User: What stands out at the site this nanobody is meant to bind?

Reply: An arginine on one of the target's helices, offering a positive charge beside a largely nonpolar patch. The target is a bacterial DUF1330 domain-containing protein. All structures and binding effects here are computed, not measured.

User: Here are the sequences, each numbered sequentially rather than by an antibody scheme.

Target: MNVENQVQPDPEQIALFVKTEGPVCMVNLLKFKERAEYADGRTTDLTGYEAYSLYATQMRKLVEASGGTFHFTAACVGMLLGKVDEEWDWVGIVEYPSTRAMLEIASSEAFQSIEVHRVAGLKGQLNITTQQSDL

Starting nanobody: EVQLVESGGGLVQPGGSLRLSCTASGMDFFFFIMGWYRQAPGNQRELAATIDIFDEAKYADSVKGRFTISRDKNTVYLQMNSLKPEDTAVYYCHLKLYYFGRGSEDYWGQGTQVTVSS

How do they meet?

Reply: That arginine, R100, forms salt bridges with D52 and E56 of the nanobody's CDR2. Nearby, nanobody I53 and F54 cover target V18. In CDR1, F29 rests on target P11, and F30 on target P9, I14, L103 and A106. CDR3 places Y98 against target S107 and F100 against a patch including target F111. This design is the baseline until a mutant improves on it.

User: What does D28Y+F30Y+G101N+R102F do to the nanobody?

Reply: The calculation strongly disfavors it, and yields no reliable pose. Nanobody D28, G101 and R102 only graze the target in the baseline, whereas F30 sits among nonpolar side chains. A hydroxyl may be unwelcome there, but the four changes cannot be judged separately.

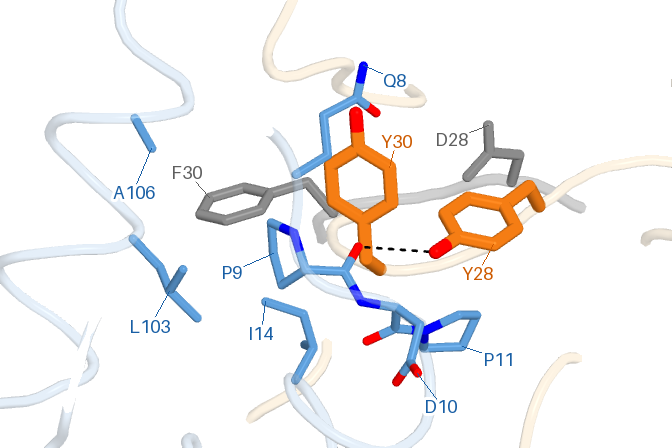
F30Y and D28Y near target P9, P11, I14 and L103, with old side chains gray, new ones orange and target residues blue. In every panel, a dashed line is a polar contact in that particular model; the text goes by what most predictions agree on, which may be fewer bonds.

User: What about F54Y, in CDR2?

Reply: It is predicted to be harmless, with no real gain, so the baseline stays. Both rings lie against target V18, T99, R100 and L103. Tyrosine adds hydrogen bonds to T99 and the backbone of T99 and R100, which may only repay the cost of taking its hydroxyl out of water.

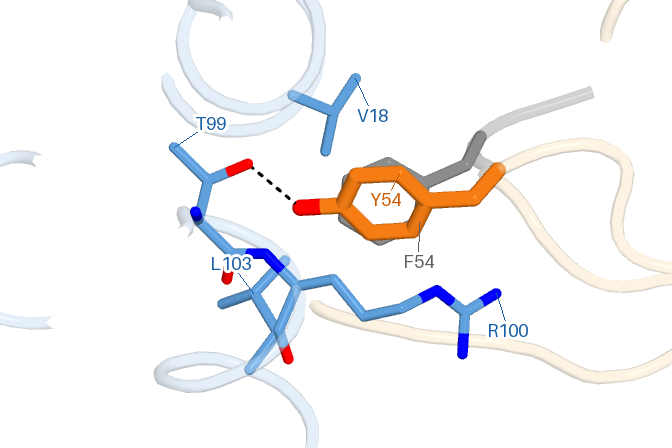
F54Y beside target V18, T99, R100 and L103.

User: And F30S+F31H+F54W+G101N?

Reply: This mutant is predicted to weaken binding greatly, and no dependable complex emerges. Serine removes the ring that covers target I14 and L103, while tryptophan adds bulk where F54 already fits. Either could matter, as could the changes at the nanobody's lightly contacting F31 and G101.

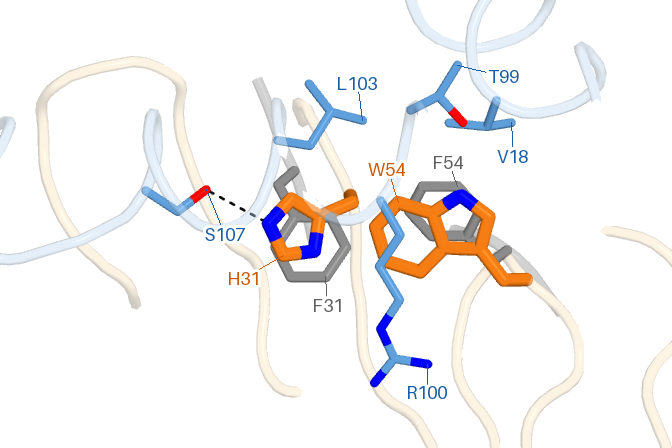
F54W and F31H with target V18, T99, R100, L103 and S107.

User: How does F31Y+F54Y+F100M+G101D fare?

Reply: It is favored by the calculation and becomes the baseline. Nanobody Y31 rests on target L103 and S107, where F31 only brushed S107, and Y54 makes its hydrogen bonds again. In CDR3, M100 gives up the ring's packing on target A106 and F111 but forms backbone hydrogen bonds to Q8 and R118. Nanobody D101 reaches target V7. F54Y alone is neutral, so the gain probably involves the other changes.

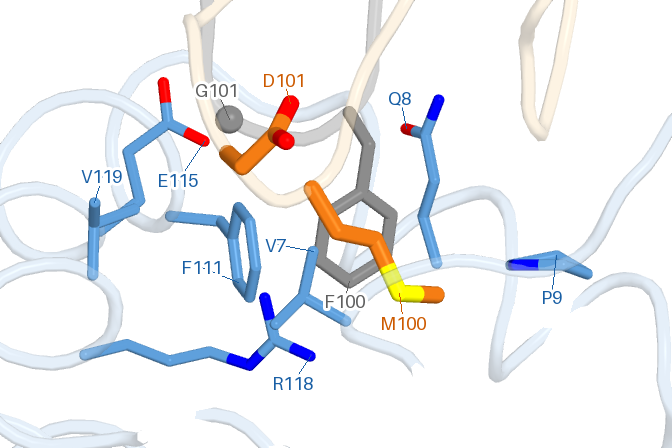
F100M and G101D near target V7, Q8, P9, F111 and R118.

User: What happens with F30I?

Reply: Binding is predicted to strengthen, and the change is carried forward. Isoleucine keeps target P9, L103 and A106, and trades S107 for I14. The backbone of nanobody F29 also gains a hydrogen bond to target Q8. A compact, branched side chain may fit this nonpolar patch better than a ring.

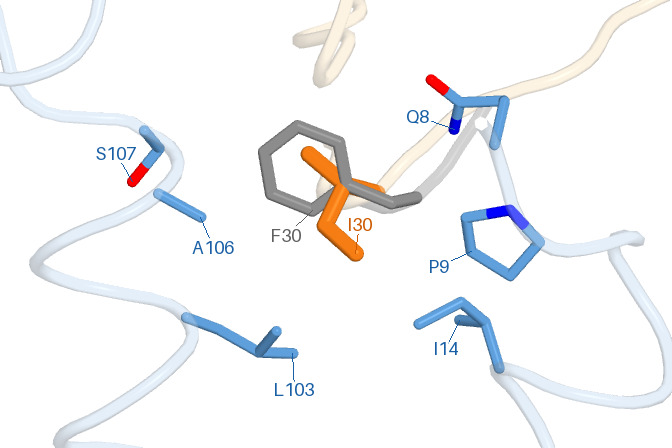
F30I among target P9, I14, L103, A106 and S107.

User: What about I30L+Y31T+I53D+Y98S?

Reply: The set is predicted to be very harmful, leaving no trustworthy pose. It reshapes nanobody residue 30, removes two rings that lie on target S107, and puts a charge where I53 meets the nonpolar target V18. Lost packing is a plausible cause, though no single change can be blamed.

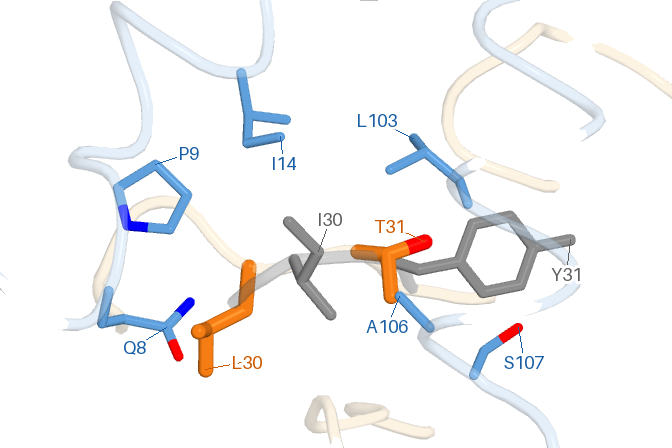
I30L and Y31T overlaid on the baseline pose, near target P9, I14, L103 and S107.

User: And I53L?

Reply: The prediction is essentially unchanged, and the baseline keeps isoleucine. Leucine covers target V18 just as isoleucine does, while contacts elsewhere come and go. Either aliphatic shape seems to serve.

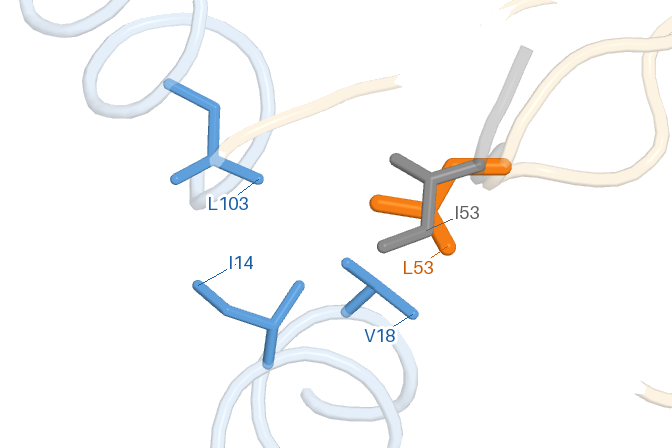
I53L near target I14, V18 and L103.

User: What does G103P do in CDR3?

Reply: It is predicted to be helpful, giving a new baseline. The glycine's backbone hydrogen bond to target E115 disappears, and proline only grazes Q112. However, the backbone of nanobody Y99 now bonds to target Q112 and M100 settles on target F111, while some CDR1 contacts are lost. Proline restricts backbone motion, so it may help by holding the loop in a useful shape.

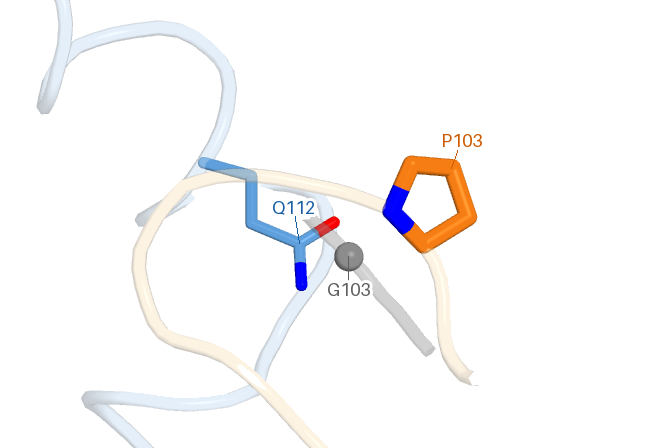
G103P beside target Q112, with the old binder overlaid on the new pose.

User: How about F29L, in CDR1?

Reply: The calculation disfavors it. Phenylalanine lies on target P11 and I14, but leucine holds no steady contact. The pose shifts, and nanobody I30 loses target A106 and S107. The broad ring appears to anchor this edge of the interface.

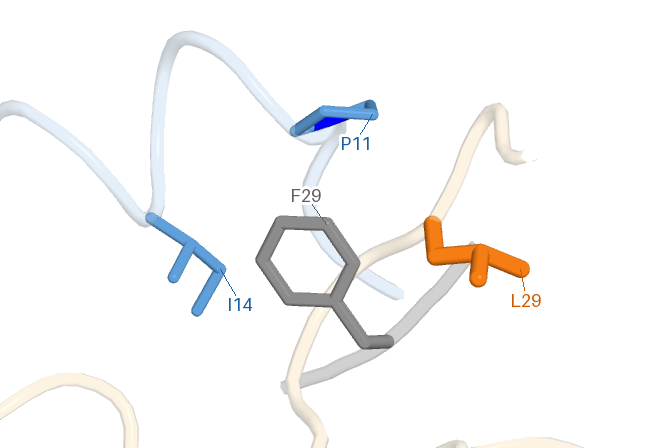
F29L near target P11 and I14.

User: And D52I?

Reply: A large weakening of binding is predicted, with no credible pose. Isoleucine cannot replace the aspartate's salt bridge to target R100. The charge pair seems central, and nanobody E56 evidently cannot compensate.

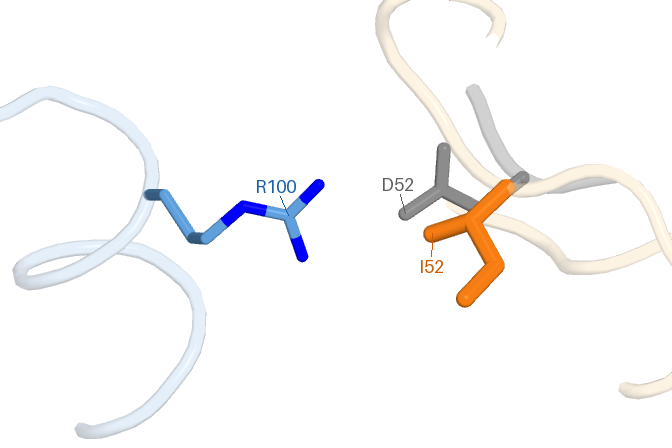
D52I overlaid on the baseline pose beside target R100.

User: What comes of Y99I?

Reply: It is strongly disfavored by the calculation. The backbone hydrogen bond to target Q112 is lost, and isoleucine merely brushes target Q8. Since that bond does not use the side chain, the tyrosine may matter by supporting the shape of CDR3.

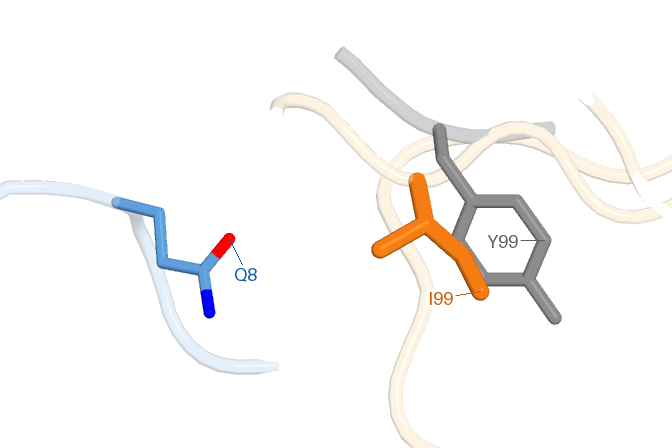
Y99I near target Q8.

User: What about F29P?

Reply: Proline here is predicted to be harmful. It loses the packing on target P11 and scarcely reaches I14. As with leucine, the smaller side chain seems unable to span what phenylalanine covers.

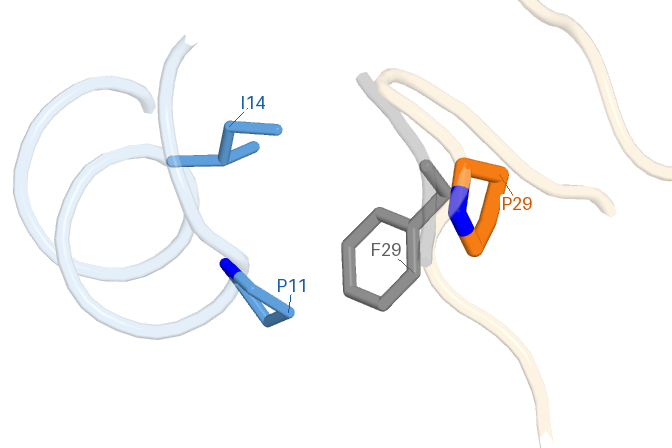
F29P near target P11 and I14.

User: How does D101M do?

Reply: It is predicted to weaken binding. The aspartate now only skims the target, whereas methionine lies against target V7, Q8, E115 and V119. The contacts do not explain the result, and touching more of the target is no guarantee of improvement.

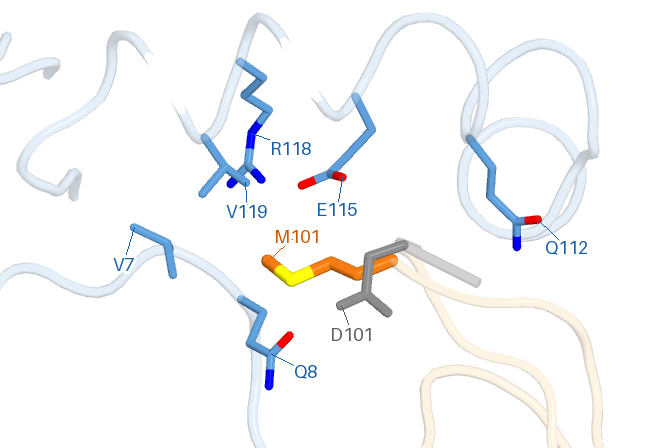
D101M among target V7, Q8, E115 and V119.

User: And M100F, restoring the starting residue?

Reply: The reversal is disfavored by the calculation. Methionine rests on target F111, while phenylalanine also reaches P9, A106 and R118 and makes backbone hydrogen bonds to Q8 and R118. Yet nanobody Y99 and R102 both lose their backbone bonds to target Q112. Flexible methionine may let the loop keep that arrangement.

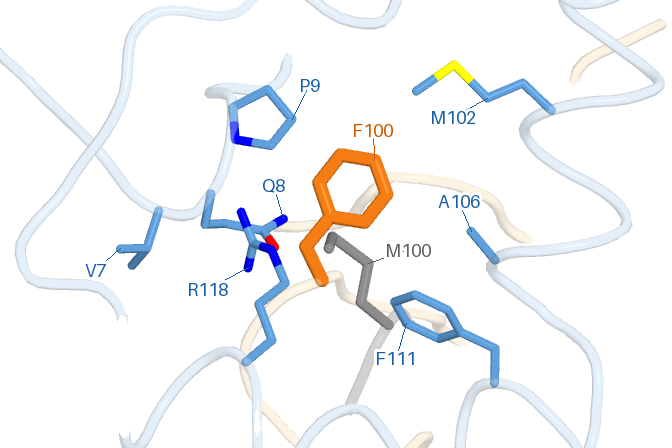
M100F near target Q8, P9, A106, F111 and R118.

User: What about I33V+Y54F+M100L+R102K?

Reply: Together they are predicted to be harmful. Nanobody residue 33 has no steady target contact either way, and F54 loses the hydroxyl's hydrogen bonds. Leucine keeps target F111 and adds Q8 and P9, but lysine lacks the backbone bond that R102 makes to target Q112. That loss might contribute, though this mutant cannot isolate it.

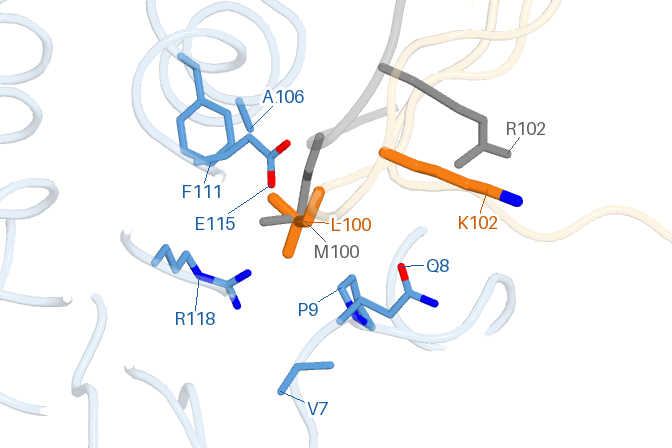
M100L and R102K near target Q8, P9, F111 and E115.

User: What does M27K do?

Reply: The calculation disfavors it heavily. This CDR1 methionine only grazes target P11, and lysine makes no lasting contact. The larger effect is on its neighbors: nanobody F29 loses target P11 and I14, and I30 loses target A106. Methionine may support the loop's shape in a way a charged side chain cannot.

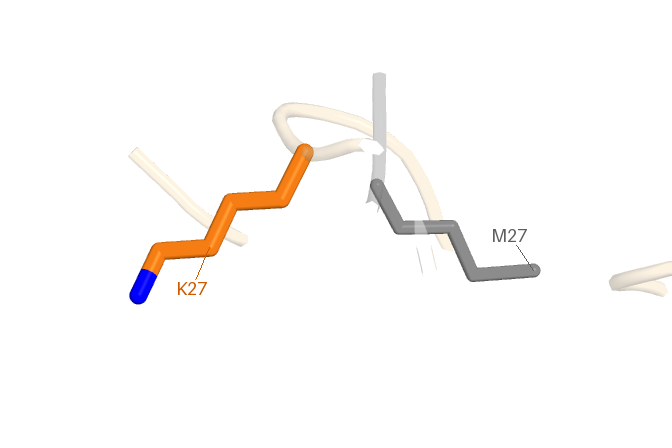
M27K, with no target residue close enough to be drawn.

User: And Y54F alone?

Reply: It is predicted to be harmless, and the baseline keeps tyrosine. The hydrogen bonds go, but the ring still covers target V18, T99, R100 and L103. With the swap neutral in both directions, the hydroxyl looks optional.

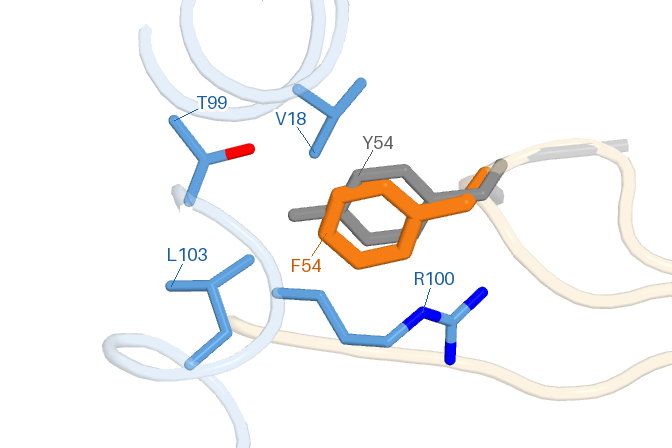
Y54F beside target V18, T99, R100 and L103.

User: Which design comes out best?

Reply: The one carrying F30I+F31Y+F54Y+F100M+G101D+G103P. It has a confidently modelled interface and is predicted to bind far better than the start.

Its sequence is: EVQLVESGGGLVQPGGSLRLSCTASGMDFIYFIMGWYRQAPGNQRELAATIDIYDEAKYADSVKGRFTISRDKNTVYLQMNSLKPEDTAVYYCHLKLYYMDRPSEDYWGQGTQVTVSS

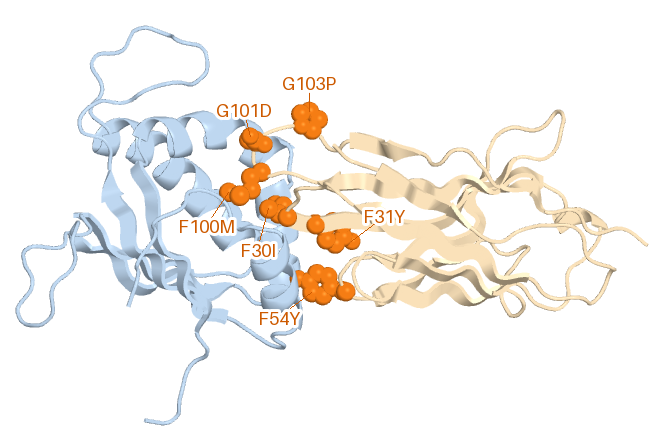
The whole final complex, with the target pale blue, the nanobody pale orange and side chains that differ from the start as orange spheres.

User: So what does this target want from a binder?

Reply: The predictions favor nonpolar packing alongside a charge pair. Target R100 calls for an acidic partner at nanobody position 52, with E56 forming a second salt bridge. Beside it, isoleucine or leucine at nanobody 53 covers target V18, and phenylalanine or tyrosine serves at 54. In CDR1, they favor phenylalanine at 29 over target P11 and I14, and isoleucine at 30 against target P9, I14 and A106.

In CDR3, they favor methionine at 100 on target F111, tyrosine at 99 and proline at 103, in a loop whose backbone bonds to target Q112. Nanobody M27 and D101 are worth keeping despite their light contact.

The predictions argue against removing the acid at nanobody 52, shrinking the ring at 29, placing lysine at 27 or isoleucine at 99, and putting bulkier side chains at 100 or 101 simply to add contacts.